Client: The target is an HTH domain-containing protein from Campylobacter.

Target sequence: MIKLYDELMKNRQLTKSTQLVFYVLNDFYKSSKNTNKHGEKVCRIKSKDIQALLNISQQTVVRAMKALSKAGYIEVSHGYLHVYEIKVLKVFK

Starting minibinder: MSLEDDAREIRRAIRNLQNNLRNFKRQAKSGDARIEWLIYITRRLLRILLAYRKWLIKLIKKRSGSSGSEEEEEEEEARRARRH

Computed backbone of the complex, before any changes:
């Protein structure tokens, strides 16, 4: 987990807010017991909860999700009732 | 961005999370499951960031000896503990 953060921090294309959002997602994903309809492990998290945890705006969460998806760290689908459904694609040491 | 700048940003994030934790704990008397979840996640994030900041500080300290032997580093540490 610490080594993953170090490699993520070296990615100069990501802001600190984006990196912190990934920490939230990665940590929650590792302990998740939730699966999607294909049996793949996912975590489900509300945008408002990420906003409250990190003191960031909805717009910043949207930007972070897009940046992480574009960089290949996560796969995002919008779930039921404004819940993000996240699959973490990269576990860096 | 420098390692020193990263350490400062992480320290600020830690302070913000500590403040949030206090606020969530005050709200916990409502019995709201969402607040309990926020407390849980905030504690986990603090553990991660505190460990990362500790690692960053060690990395900044080792900057002058970037290729040193592990065995020689133990001797150096012992000498520093005896400060005059």
């Amino acid at each position: 987990m610490i080594k993953l953060y170090d490699e993520l921090m070296k990615n100069r294309q990501l802001t600190k807010s984006t990196q912190l959002v990934f920490y939230v997602l990665n940590d929650f994903y590792k302990s998740s017991k939730n699966t999607n309809k294909h049996g793949e492990k996912v975590c489900r998290i509300k945008s408002k909860d990420i906003q409250a945890l990190l003191n960031i705006s909805q717009q910043t969460v949207v930007r972070a999700m897009k940046a992480l998806s574009k960089a290949g760290y996560i796969e995002v689908s919008h779930g039921y009732l404004h819940v993000y459904e996240i699959k973490v694609l990269k576990v860096f040491k | 961005m420098s390692l020193e700048d990263d350490a400062r940003e992480i320290r600020r994030a830690i302070r913000n999370l500590q403040n949030n934790l206090r606020n969530f704990k005050r709200q916990a008397k409502s019995g709201d499951a969402r607040i309990e979840w926020l407390i849980y996640i905030t504690r986990r994030l603090l553990r991660i960031l505190l460990a990362y900041r500790k690692w960053l500080i060690k990395l900044i300290k080792k900057r002058s000896g970037s290729s040193g032997s592990e065995e020689e580093e133990e001797e150096e540490e012992a000498r520093r503990a005896r400060r005059h």

Consultant: The structures and binding effects are all predictions, not measurements, and may be mistaken.

Client: Assuming the binder were built with N20H/Y52A, would it beat the starting design?

Consultant: Probably not; it is predicted to fall short. Binder Asn20 hydrogen-bonds to target Asn55 and the backbone of Ala52 and Leu53, while binder Tyr52 rests against target Asp6 and Met9. Histidine changes the hydrogen-bonding geometry and alanine removes the ring, so either may explain why this candidate has no reliable placement.

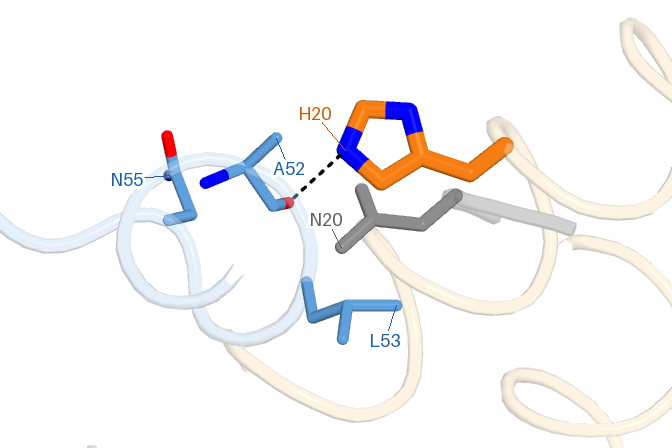
N20H beside target Ala52, Leu53 and Asn55, with the old side chain gray, the new one orange and target residues blue. Dashes in these pictures mark polar contacts in a single prediction; the description keeps to bonds found in a majority of the models.

Client: If E9D/L17E were made, would it lose grip?

Consultant: Yes, its predicted grip loosens. In the binder's first helix, Glu9 lies against target Lys16, and Leu17 grazes target Leu53. No dependable complex emerges, perhaps because aspartate has less reach or because glutamate puts charge beside a hydrophobic residue.

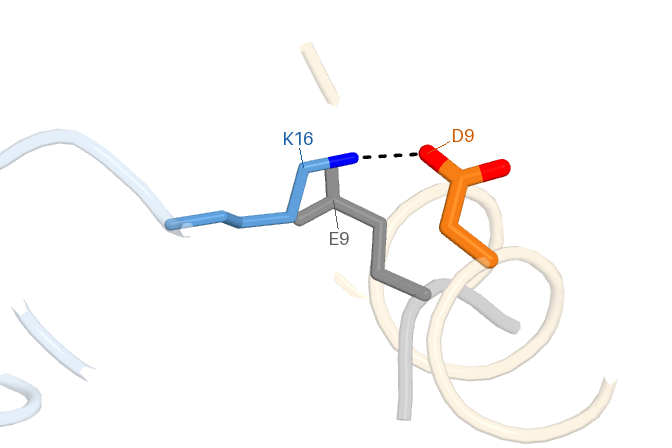
E9D beside target Lys16.

Client: Does E9D/L49M compromise binding?

Consultant: Yes, it is predicted to. Besides shortening binder Glu9 again, it replaces the second helix's Leu49, which meets target Leu20, with a more flexible methionine. The binding mode becomes uncertain, and neither mutation can be blamed alone.

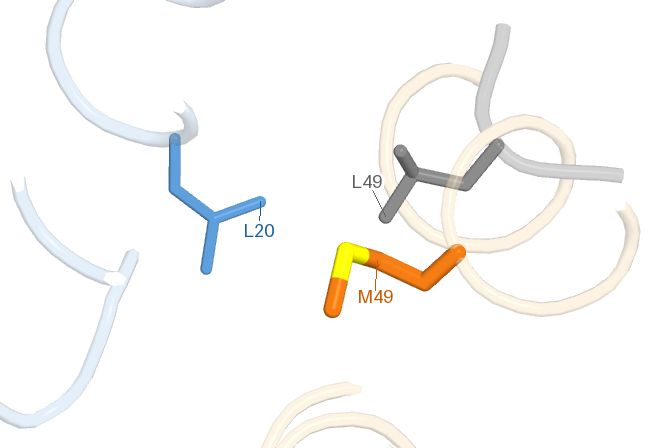
L49M beside target Leu20.

Client: Assuming D6E/I48F were built, would it bind better than the start?

Consultant: Most likely, yes, according to the predictions, and it becomes the working design. Binder Asp6 forms a salt bridge with target Lys16; the longer Glu6 keeps it and also reaches target Arg12. Binder Ile48 touches target Tyr23, whereas Phe48 also spreads onto target Met1, Tyr5 and Met9. Added charge pairing and broader hydrophobic coverage may both contribute.

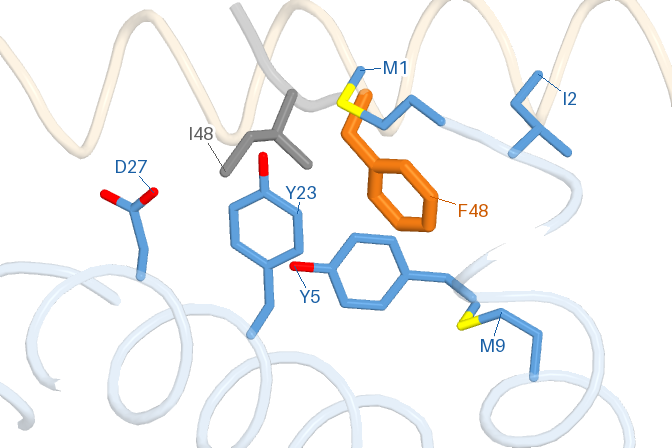
I48F among target residues including Met1, Tyr5, Met9 and Tyr23.

Client: Would F24M/L45V loosen the working design's grip?

Consultant: Yes, the predicted loss is large. Binder Phe24 sits against target Leu53, and binder Leu45 against target Tyr23. Removing the ring and shortening the leucine could leave gaps, though the candidate's placement is too uncertain to show that.

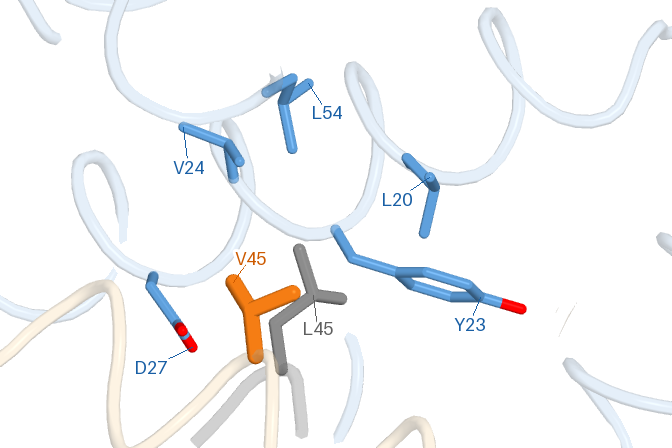
L45V with target Leu20, Tyr23, Val24, Asp27 and Leu54.

Client: Does F24L/R34W compromise binding?

Consultant: Yes, severely, in the prediction. Leucine offers target Leu53 less surface than binder Phe24 does, and tryptophan cannot reproduce binder Arg34's salt bridge with target Asp49. Either loss might account for the lack of a convincing complex.

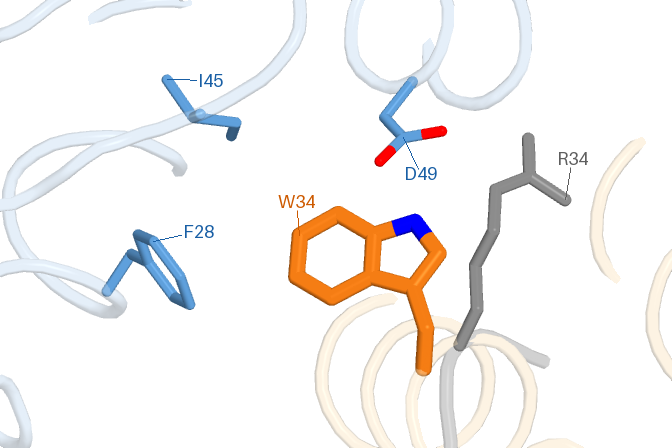
R34W overlaid on the earlier design's pose, with target Phe28, Ile45 and Asp49.

Client: If built, would W37F/L45I/A51E beat the working design?

Consultant: Probably not; it is expected to fall far short. Binder Trp37 covers target Val24, Phe28 and Ile45, binder Leu45 meets target Tyr23, and binder Ala51 has no consistent partner. A smaller ring, altered branching and a new charge arrive together, with no trustworthy structure to separate their effects.

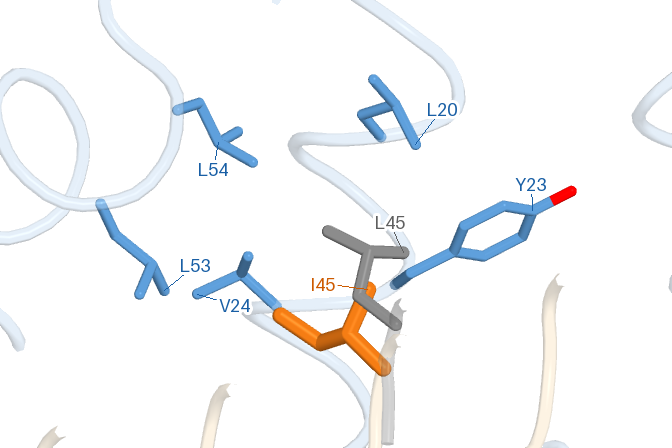
L45I with target Leu20, Tyr23, Val24, Leu53 and Leu54.

Client: If A13L/N16S/Y52M were made, would it lose grip?

Consultant: No, its predicted grip tightens greatly, and all three mutations join the working design. Binder Tyr52 contacts target Met9, while Met52 reaches Lys16 and Gln19 on the target as well, perhaps because a flexible chain follows that surface better. Binder Ser16 hydrogen-bonds to target Asn55, which the old asparagine only brushes. Binder Leu13 skims target Leu20, as the alanine does, and now Lys16 too. No single mutation can take the credit.

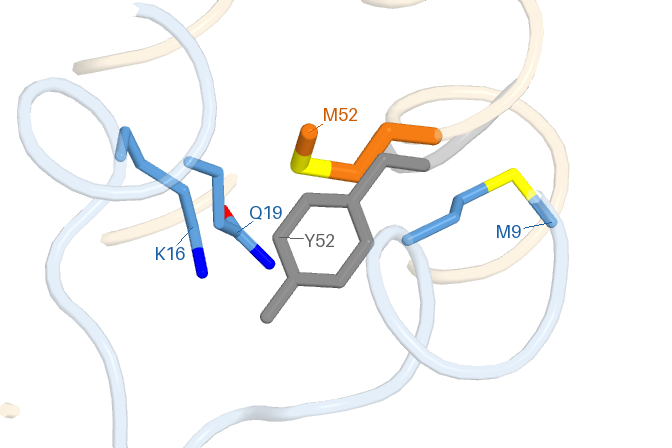
Y52M with target Met9, Lys16 and Gln19, the old binder overlaid on the new pose.

Client: Does N20D/L56R compromise binding relative to that design?

Consultant: Yes, modelled binding is much weaker, with no settled arrangement. Binder Asn20 hydrogen-bonds to target Asn55 and the Leu53 backbone, and aspartate lacks its amide donor. Binder Leu56 lightly touches target Arg12, so an arginine there could also bring repulsion.

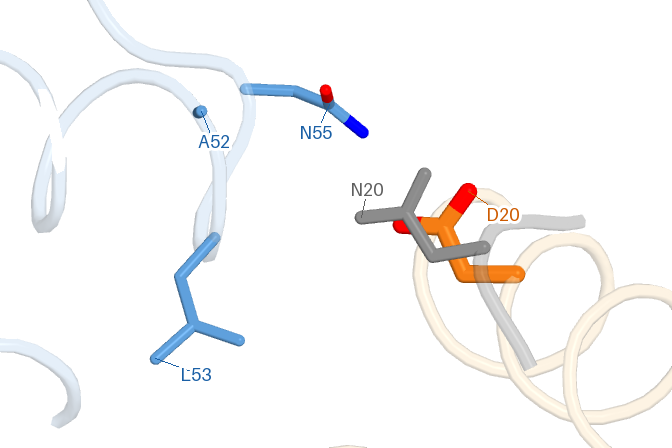
N20D overlaid on the earlier design's pose, with target Ala52, Leu53 and Asn55.

Client: Assuming E6D/L45I were built, would it bind better?

Consultant: Probably not; it is predicted to be far worse. Binder Asp6 keeps the salt bridges to target Arg12 and Lys16, and binder Ile45 keeps target Leu20, Tyr23 and Val24 while adding Leu54. Those contacts don't explain the drop. Elsewhere, binder Leu3 loses target Arg12 and binder Ile41 loses target Tyr23 and Asp27, which may reflect poorer seating overall.

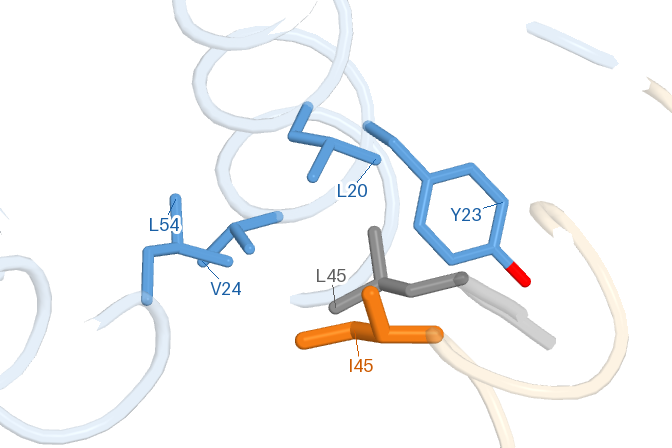
L45I with target Leu20, Tyr23, Val24 and Leu54.

Client: Would a candidate with E9D/L17I/L49K lose grip?

Consultant: Yes, its computed grip loosens sharply, and its position is unresolved. Binder Leu49 lies against target Leu20, where burying a lysine's charge would probably be costly. Shortening binder Glu9 beside target Lys16, or reshaping binder Leu17 near target Leu20, Leu53 and Leu54, could also matter.

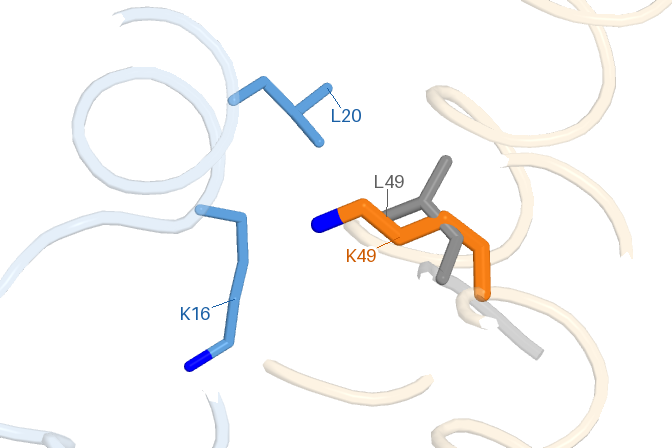
L49K overlaid on the earlier design's pose, with target Lys16 and Leu20.

Client: Does S16Q/L49R compromise binding?

Consultant: Yes, heavily, by prediction. Glutamine may be too long to reproduce binder Ser16's hydrogen bond with target Asn55, and arginine again brings charge to the hydrophobic contact with target Leu20. With no reliable complex, both explanations are tentative.

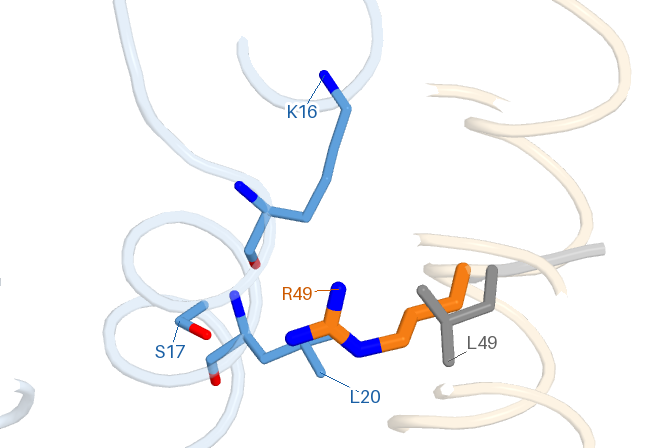
L49R overlaid on the earlier design's pose, with target Lys16, Ser17 and Leu20.

Client: If built, would E9S/R44N outdo the working design?

Consultant: Probably not; predicted binding falls far behind, without a clear docking position. Binder Arg44 lies along target Tyr23, hydrogen-bonds to it and forms a salt bridge with target Asp27. Asparagine has neither that length nor that charge, and serine probably gives up binder Glu9's contact with target Lys16.

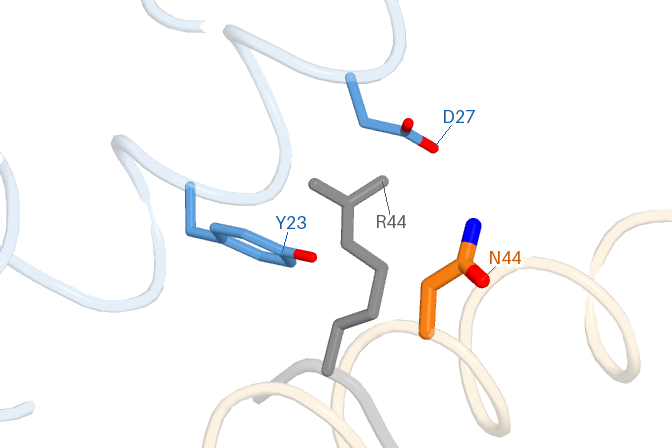
R44N beside target Tyr23 and Asp27.

Client: If W37Y/A51D were made, would it lose grip?

Consultant: No, its grip is predicted to tighten, and both mutations enter the working design. Binder Tyr37 keeps the tryptophan's contact with target Phe28 and adds packing and a hydrogen bond with target Asp27. Binder Ala51 only grazes target Tyr5 and Met9, whereas Asp51 rests against that tyrosine and hydrogen-bonds to it. Binder Arg44 loses its salt bridge to target Asp27, but the gains apparently outweigh that. The earlier phenylalanine at 37 lacks a hydroxyl and the glutamate at 51 is longer, although L45I clouds that comparison.

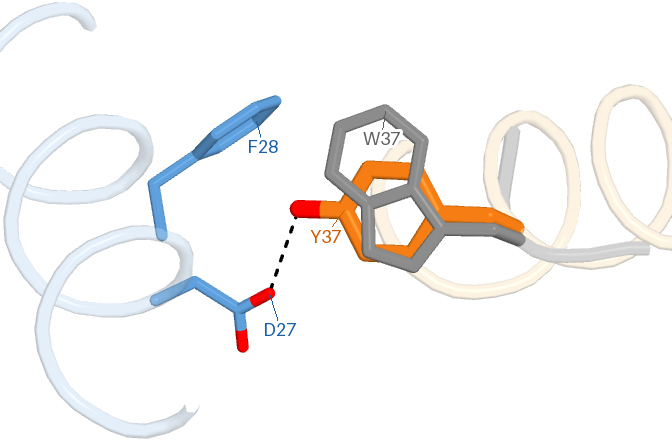
W37Y beside target Asp27 and Phe28.

Client: Does R44D/L45F compromise binding?

Consultant: Yes, a large loss is expected, and no credible complex emerges. Aspartate would likely forfeit binder Arg44's contacts with target Tyr23 and place negative charge near target Asp27. Binder Leu45 nestles among target Leu20, Tyr23 and Val24, where phenylalanine may be too bulky.

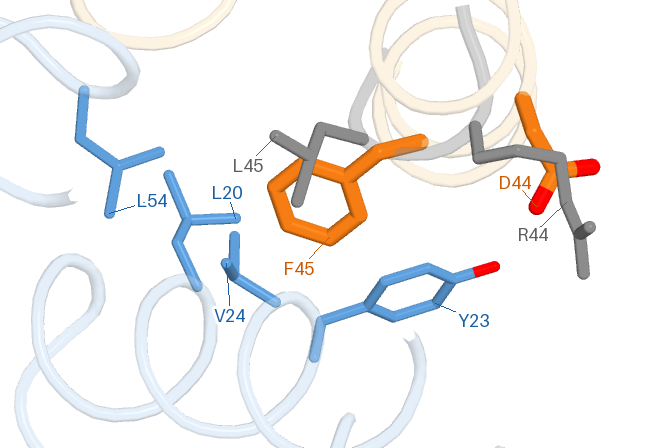
R44D/L45F overlaid on the earlier design's pose, with target Leu20, Tyr23, Val24 and Leu54.

Client: Assuming F48I/L49F were built, would it beat the working design?

Consultant: Probably not; it is modelled as far weaker and cannot be placed reliably. Binder Phe48 now spans target Tyr5, Leu8, Met9, Gln19, Leu20 and Tyr23. Isoleucine probably covers less of that patch, and a ring at binder position 49 may crowd target Leu20 instead of compensating.

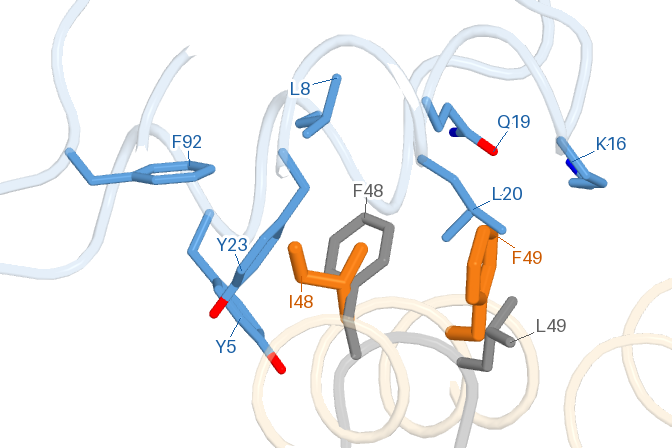
F48I/L49F overlaid on the earlier design's pose, with target residues including Tyr5, Leu8, Gln19, Leu20 and Tyr23.

Client: Would L17I/F48A lose grip if it were made?

Consultant: Yes, its predicted grip loosens greatly. Binder Ala48 gives up the ring's whole patch and only skims target Met1. Binder Ile17 brushes target Leu53 but no longer Leu20 or Leu54. The binder also shifts, with its Glu6 leaving target Arg12 for Tyr5 and Met9. That suggests the ring anchors the binding position, although L17I may contribute.

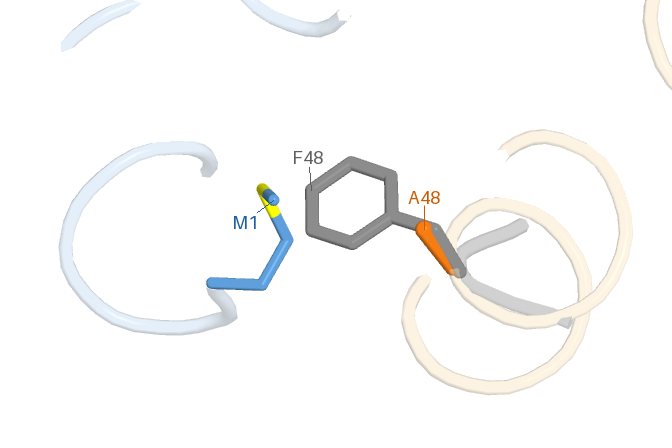
F48A with target Met1, the old binder overlaid on the new pose.

Client: Which design comes out best overall?

Consultant: The one carrying D6E/A13L/N16S/W37Y/I48F/A51D/Y52M. It is predicted to bind far better than the start, and its interface is modelled with confidence.

Its sequence: MSLEDEAREIRRLIRSLQNNLRNFKRQAKSGDARIEYLIYITRRLLRFLLDMRKWLIKLIKKRSGSSGSEEEEEEEEARRARRH

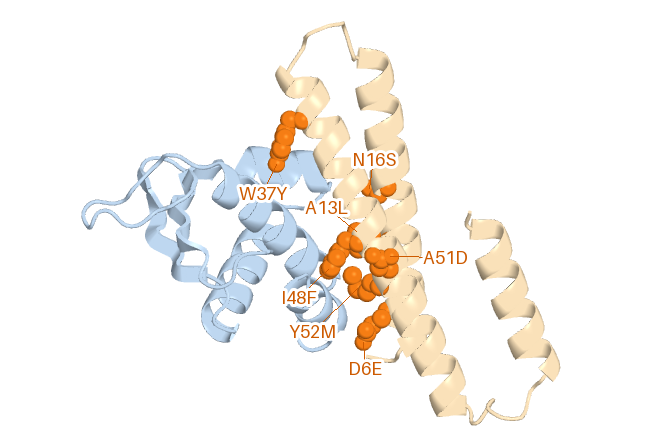
The whole final complex, with the target pale blue, the binder pale orange and side chains that differ from the start as orange spheres.

Client: What does this target want from a binder?

Consultant: The predictions favor a hydrophobic center on the binder's second helix. That means an aromatic Phe48 across the target patch around Tyr5, Met9 and Tyr23, leucines at 45 and 49 against target Leu20, and a flexible Met52 reaching target Met9, Lys16 and Gln19.

Around it, they favor polar side chains of suitable length. Binder Glu6 pairs with target Arg12 and Lys16, and binder Glu9 lies against that lysine. Binder Ser16 and Asn20 hydrogen-bond to target Asn55, while binder Tyr37, Arg44 and Asp51 do so to target Asp27, Tyr23 and Tyr5, respectively.

In the binder, they disfavor shrinking Phe48 or Glu9, reshaping Leu45, putting charge or a ring at 49, and the replacements tried for Leu17, Asn20, Phe24 and Arg44. Every candidate combines mutations, so each preference at a single position remains an inference.